# Changing a nanobody against a CcdB family protein

The surface this nanobody covers, on a CcdB family protein from Pseudomonadota, combines largely nonpolar strands, a short stretch of helix and loops bearing charged side chains. All structures and binding effects described here are computed, not measured.

Target sequence: MPQYDVYANSDLRTRNLIPYLIDLQADFMDDLETRLVAPLVPSGRRETPLPRLHPVVEIEGKRHHIVMQEMAAVPRQALSGRPVANLSDRSYEITAAIDFLVTGI

Starting nanobody: QVQLQESGGGLVQAGGSLRLSCAASGTTFSLNLMGWYRQAPGKERELVAGILGNVGTDYADSVKSRFTISRDNAKNTVYLQMNSLKPEDTAVYYCAASRPGGFRFAYWGQGTQVTVSS

Numbering runs sequentially along each chain rather than by an antibody scheme. Residues belong to the binder unless marked as the target's, and CDR1 to CDR3 are its binding loops.

## Trial 1: Lysine in place of Arg104

Q: How does this CDR3 change compare with the start?

A: It comes out ahead in the prediction and becomes the running best. The start has no reliable placement on the target, whereas Lys104 now rests against target Asp11. Both side chains are positive, so lysine's smaller tip may simply fit better.

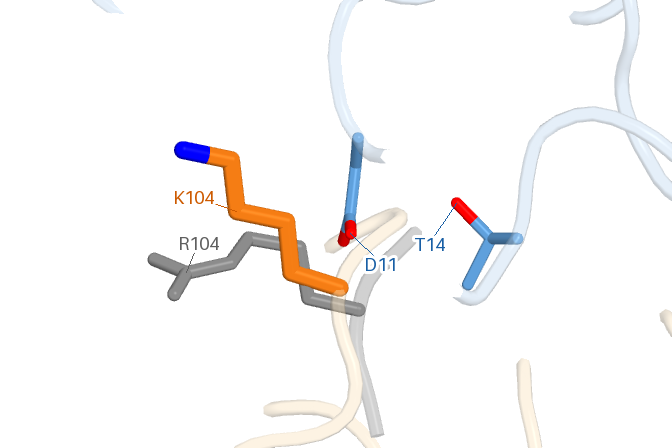
Lysine (orange, new) in place of Arg104 (gray, old), with target Asp11 and Thr14 (blue). Dashes in these pictures mark polar contacts in a single prediction; some don't hold up in repeat predictions, and the text doesn't count them.

## Trial 2: Serine in place of Thr57, leucine in place of Phe103

Q: What do smaller side chains in CDR2 and CDR3 do?

A: Predicted affinity is far lower, and neither is kept. Thr57 only grazes target Leu17, but Phe103 fills a nonpolar pocket formed by target Ile18, Leu21, Val37, Pro39, Ala72 and Val74. The variant cannot be placed reliably, plausibly because that ring is missing.

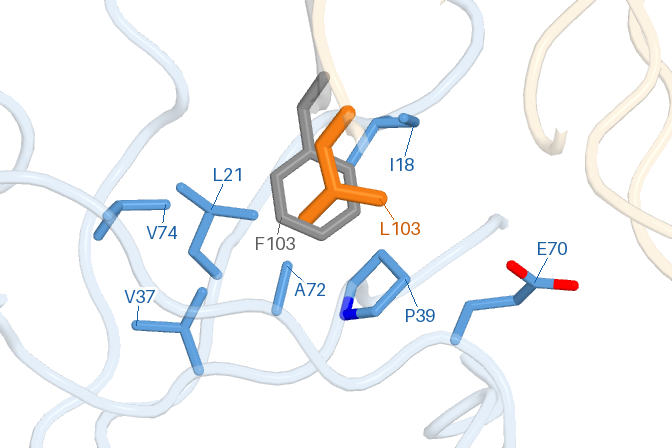
Leucine in place of Phe103, with target Ile18, Leu21, Val37 and Val74.

## Trial 3: Tyrosine in place of Thr57, alanine in place of Pro100

Q: How does this CDR2 and CDR3 pair fare?

A: It is predicted to boost binding, and both changes carry forward. Tyr57 reaches target Arg46 and Glu47, which threonine does not, and Leu33 gains contact with target Ile18. Position 100 makes no lasting contact either way, though removing proline could relax the loop.

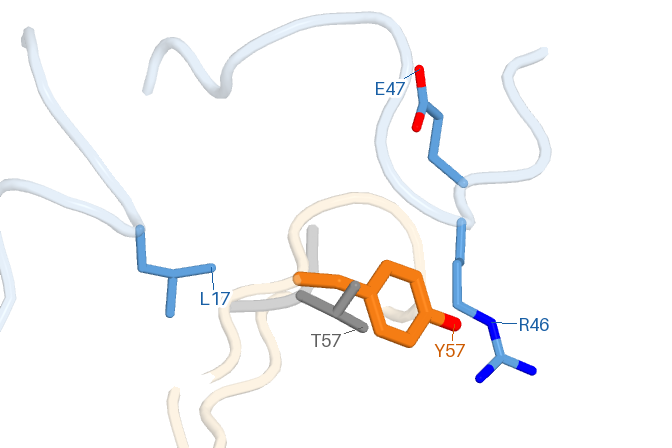
Tyrosine in place of Thr57, with target Leu17, Arg46 and Glu47.

## Trial 4: Asparagine in place of Tyr57, methionine in place of Phe105

Q: What follows from replacing rings in CDR2 and CDR3?

A: The variant falls behind in the prediction and is dropped. Asn57 trades tyrosine's packing for a backbone hydrogen bond to target Arg46, while Met105 still meets target Thr14. Leu47 gains target Leu17, but Leu52 and Asp58 lose it, and Asp58 also leaves target Asn16, suggesting a looser CDR2.

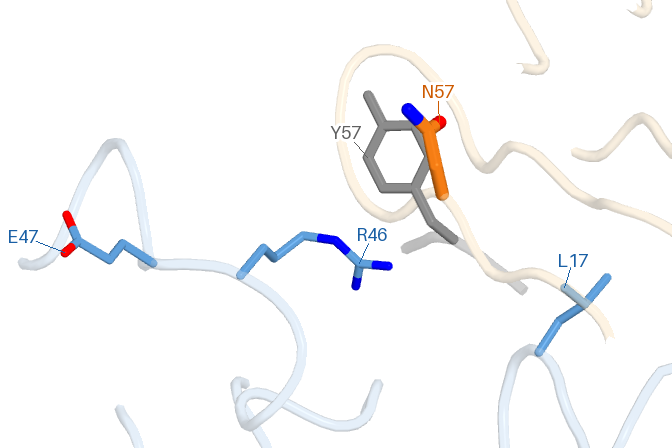
Asparagine in place of Tyr57, with target Leu17, Arg46 and Glu47.

## Trial 5: Leucine in place of Phe103, tyrosine in place of Lys104

Q: What happens when these CDR3 neighbours change together?

A: They are predicted to diminish binding sharply, so the running best stands. Tyr104 still touches target Asp11, without lysine's charge. Leu103 retains only target Pro39 and Ala72 and loses the backbone hydrogen bond to target Thr14. An underfilled pocket would fit both trials containing Leu103.

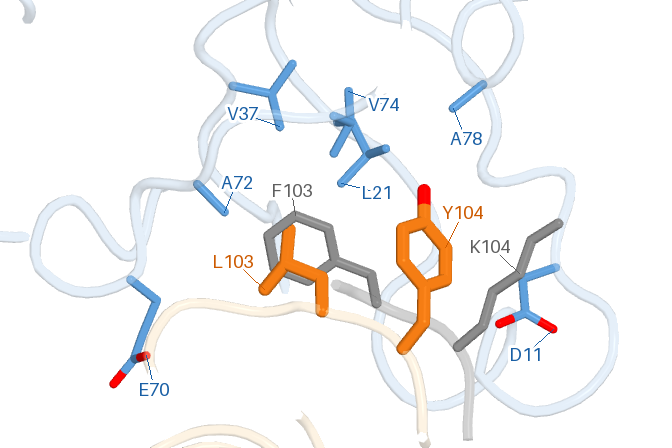
Leucine in place of Phe103 and tyrosine in place of Lys104, with target Asp11, Leu21 and Ala72.

## Trial 6: Glutamine in place of Leu33, arginine in place of Lys104

Q: How does a polar CDR1 residue fare alongside a CDR3 reversion?

A: The pair comes out far behind in the prediction and is discarded. No dependable pose remains. Glutamine probably suits target Leu17 and Ile18 less well than leucine does, but arginine also undoes the earlier gain beside target Asp11.

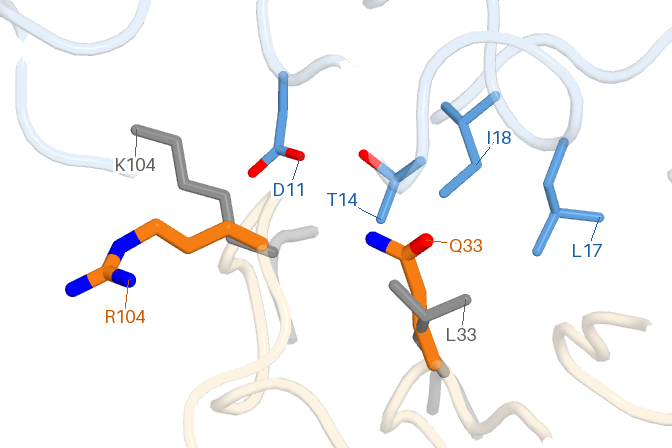
Glutamine in place of Leu33 and arginine in place of Lys104, overlaid on the earlier pose with target Asp11, Leu17 and Ile18.

## Trial 7: Arginine in place of Gly53

Q: What does a positive charge in CDR2 do?

A: Predicted affinity is lower, and glycine stays. Gly53 only brushes target Gln69 and Glu70, whereas arginine forms a salt bridge with the latter. Leu52 meanwhile shifts from target Leu17 to target Val67, so rearranging the loop may cost more than the bridge returns.

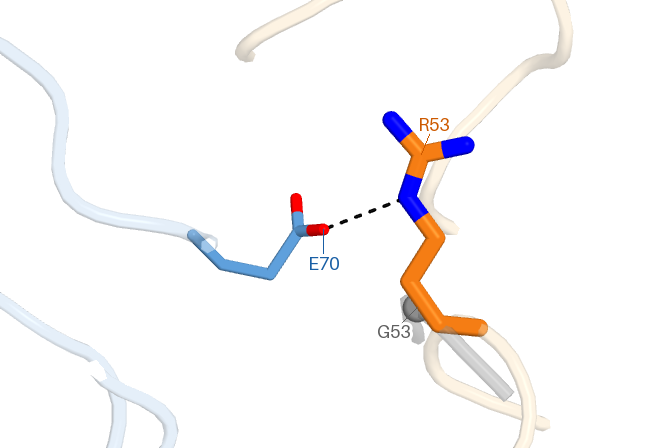
Arginine in place of Gly53, with target Glu70.

## Trial 8: Valine in place of Ile51, glycine in place of Leu52

Q: What comes of trimming these CDR2 neighbours?

A: Together they diminish predicted binding and are not kept. Position 51 skims target Leu17 either way, but glycine gives up leucine's packing against target Ile18, Pro39 and Glu70, the likelier cost. Tyr37 gains target Arg13, and Val55 moves from target Val67 to target Val41, apparently without compensating.

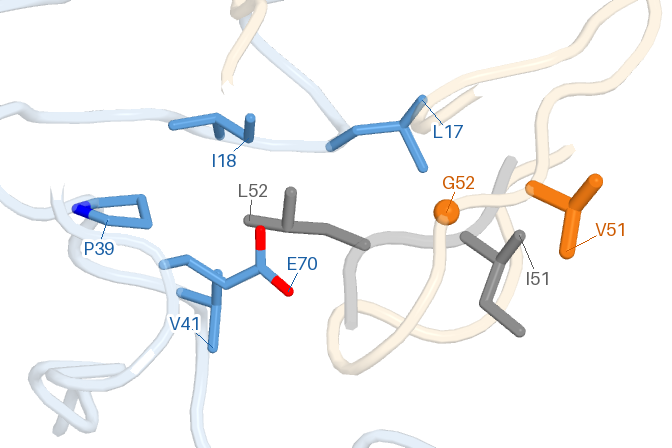
Valine in place of Ile51 and glycine in place of Leu52, with target Leu17, Ile18, Pro39 and Glu70.

## Trial 9: Isoleucine in place of Leu52, asparagine in place of Val55

Q: How do altered branching and added polarity in CDR2 fare?

A: Predicted affinity is much lower, leaving the running best unchanged. The variant has no trustworthy pose to inspect. Asparagine may be too polar for target Val67, which Val55 lies against, and isoleucine may fit differently near target Ile18 and Pro39.

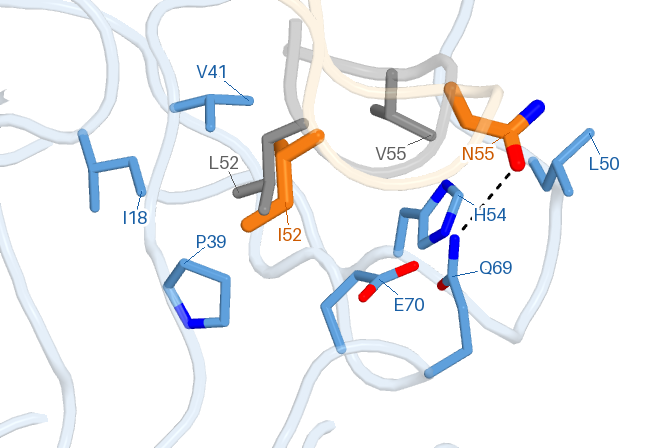
Isoleucine in place of Leu52 and asparagine in place of Val55, with target Ile18, Pro39 and His54.

## Trial 10: Proline in place of Ile51, tyrosine in place of Phe103

Q: What is the effect of this CDR2 and CDR3 combination?

A: It lands far behind in the prediction and is set aside. The binder's placement becomes uncertain. Ile51 hardly meets the target, but proline could distort the backbone leading into CDR2, while tyrosine adds a hydroxyl to the pocket-filling ring. This trial cannot separate the two.

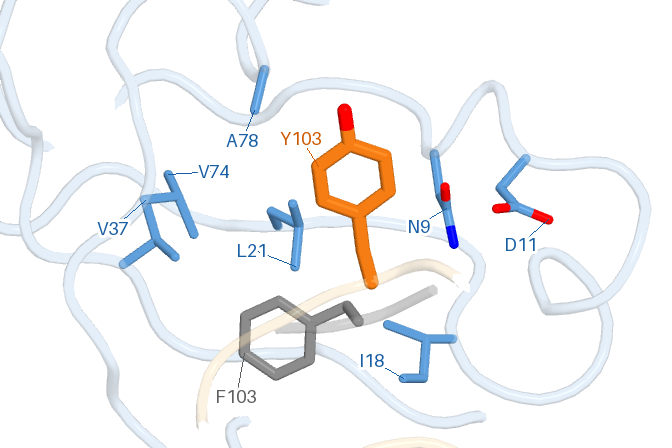
Tyrosine in place of Phe103, overlaid on the earlier pose with target Ile18, Leu21, Val37 and Val74.

## Trial 11: Lysine in place of Gly50, methionine in place of Phe103

Q: What do long, flexible side chains in CDR2 and CDR3 do?

A: They are predicted to diminish binding greatly, and neither is retained. No convincing pose emerges. Lysine may crowd target Leu17, which Gly50 just grazes, and methionine lacks the broad ring that spans the pocket.

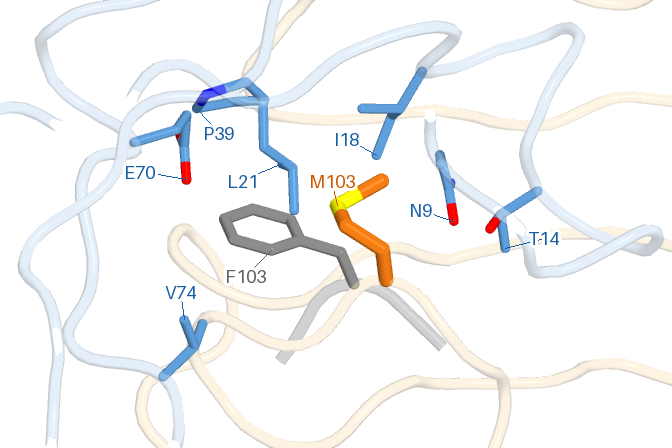
Methionine in place of Phe103, overlaid on the earlier pose with target Ile18, Leu21, Pro39 and Val74.

## Trial 12: Tryptophan in place of Asp58, tyrosine in place of Phe103

Q: How do these aromatic residues in CDR2 and CDR3 compare with the running best?

A: Predicted affinity is higher, and both carry forward. Tyr103 keeps phenylalanine's contacts and adds hydrogen bonds to the backbone of target Glu70 and Ala72. Trp58 gives up a salt bridge to target Arg45 but offers target Asn16 and Leu17 a broader surface. Leu52 loses target Leu17, and Tyr57 loses target Glu47.

Either change could supply the gain. Since tyrosine is accommodated here, proline looks the likelier problem in trial 10.

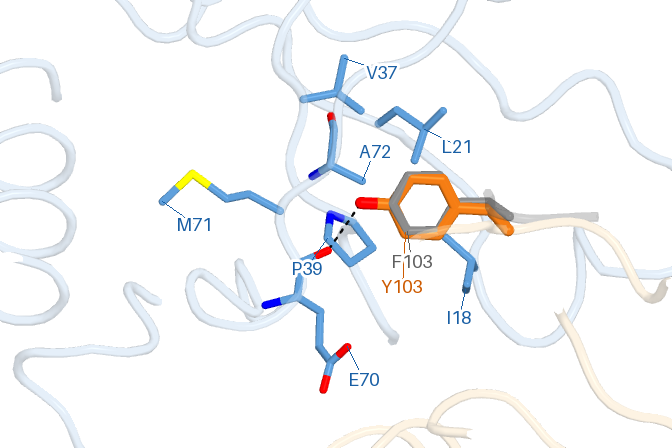
Tyrosine in place of Phe103, with target Ile18, Pro39, Glu70 and Ala72.

## Trial 13: Phenylalanine in place of Gly53, leucine in place of Val55

Q: What does extra nonpolar bulk in CDR2 do?

A: The design comes out behind in the prediction and is dropped. Phe53 reaches target Gln69, and Leu52 gains target Val41. Leu55 keeps target His54 but exchanges target Val67 for target Thr48 and His65. These contacts do not explain the decline, though, as in trial 7, the loop may prefer glycine.

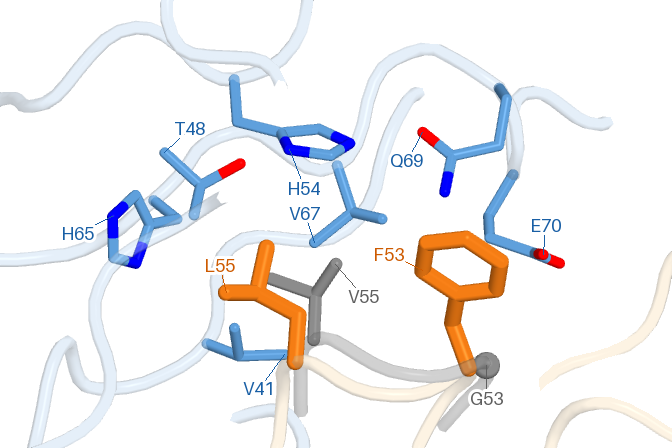
Phenylalanine in place of Gly53 and leucine in place of Val55, with target Thr48, His54, His65 and Gln69.

## Trial 14: Isoleucine in place of Leu52, valine in place of Tyr57

Q: How do side chains that branch near the backbone fare in CDR2?

A: Predicted affinity is lower, so the running best stands. Ile52 keeps target Ile18, Pro39 and Glu70, and position 57 only skims the target before and after. Leu33 gains target Thr14 while Asn32 loses its packing against target Glu70, leaving the cause unclear.

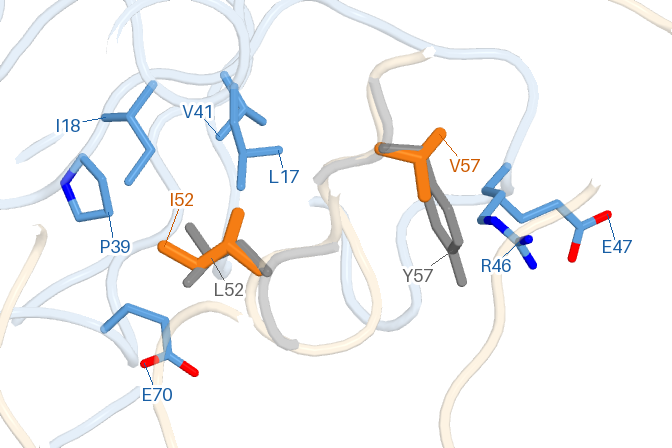
Isoleucine in place of Leu52 and valine in place of Tyr57, with target Ile18, Pro39 and Arg46.

## Trial 15: Serine in place of Thr28

Q: What does removing a methyl group from CDR1 do?

A: The prediction is about level, and threonine stays. Neither residue makes lasting contact with the target, which probably explains the indifference.

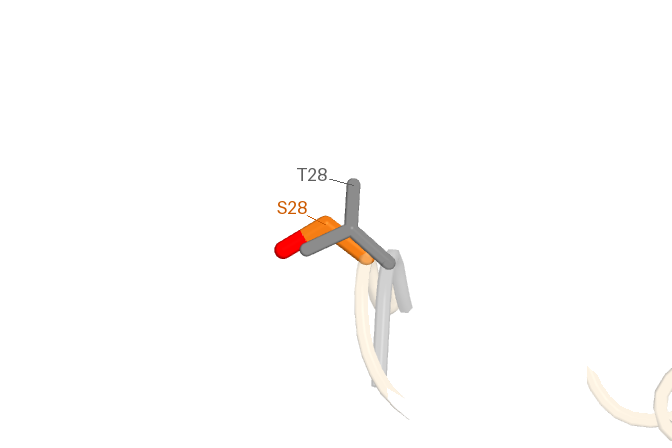
Serine in place of Thr28, with no target residue near enough to draw.

## Trial 16: Aspartate in place of Asn32, serine in place of Gly102

Q: How does this CDR1 and CDR3 pair fare?

A: It comes out ahead in the prediction, and both changes are kept. The local contacts do not explain why: Asp32 still touches target Glu70 but replaces a hydrogen bond with a close approach of like charges, and position 102 has no persistent contact either way. Elsewhere, Tyr57 regains target Glu47 and framework Thr68 hydrogen-bonds to target Arg46, so the binder may settle differently.

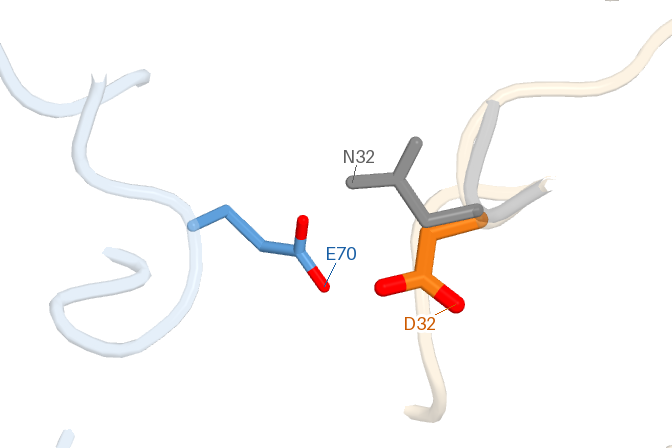
Aspartate in place of Asn32, with target Glu70.

## The overall best

The design from trial 16 is far ahead of the start in the prediction, with a moderately confident interface. It carries Asp32, Tyr57, Trp58, Ala100, Ser102, Tyr103 and Lys104.

Final sequence: QVQLQESGGGLVQAGGSLRLSCAASGTTFSLDLMGWYRQAPGKERELVAGILGNVGYWYADSVKSRFTISRDNAKNTVYLQMNSLKPEDTAVYYCAASRAGSYKFAYWGQGTQVTVSS

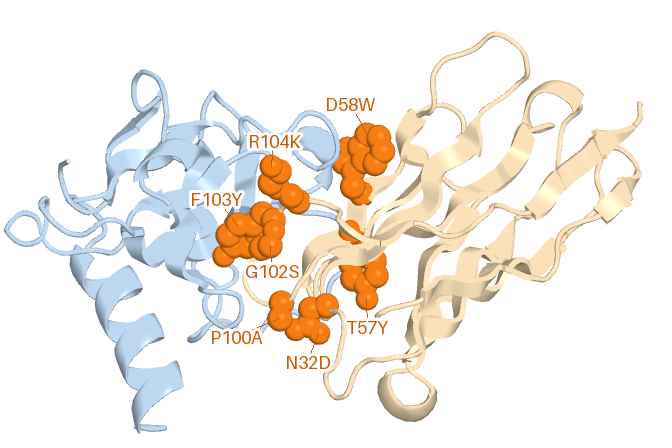
The final complex, with the target pale blue, the binder pale orange and side chains differing from the start as orange spheres.

## What this target wants from a binder

The predictions favor an aromatic ring at binder position 103, filling the pocket of target Ile18, Leu21, Val37, Pro39, Ala72 and Val74, with tyrosine also bonding to nearby backbone. Beside target Asp11, they prefer Lys104 to arginine, the only gain traced to a single change.

Around that core, they favor nonpolar Leu33 and Leu52 against target Ile18, compact Val55 against target Val67, Tyr57 along target Arg46 and Glu47, and Trp58 over target Asn16 and Leu17. These preferences rest on paired changes and are less certain.

They disfavor variants with leucine or methionine at 103, polar residues at 33 or 55, lysine at 50, proline at 51, glycine or isoleucine at 52, or bulk at 53. Charge pairing alone is a poor guide here, since a new salt bridge can accompany lower predicted affinity.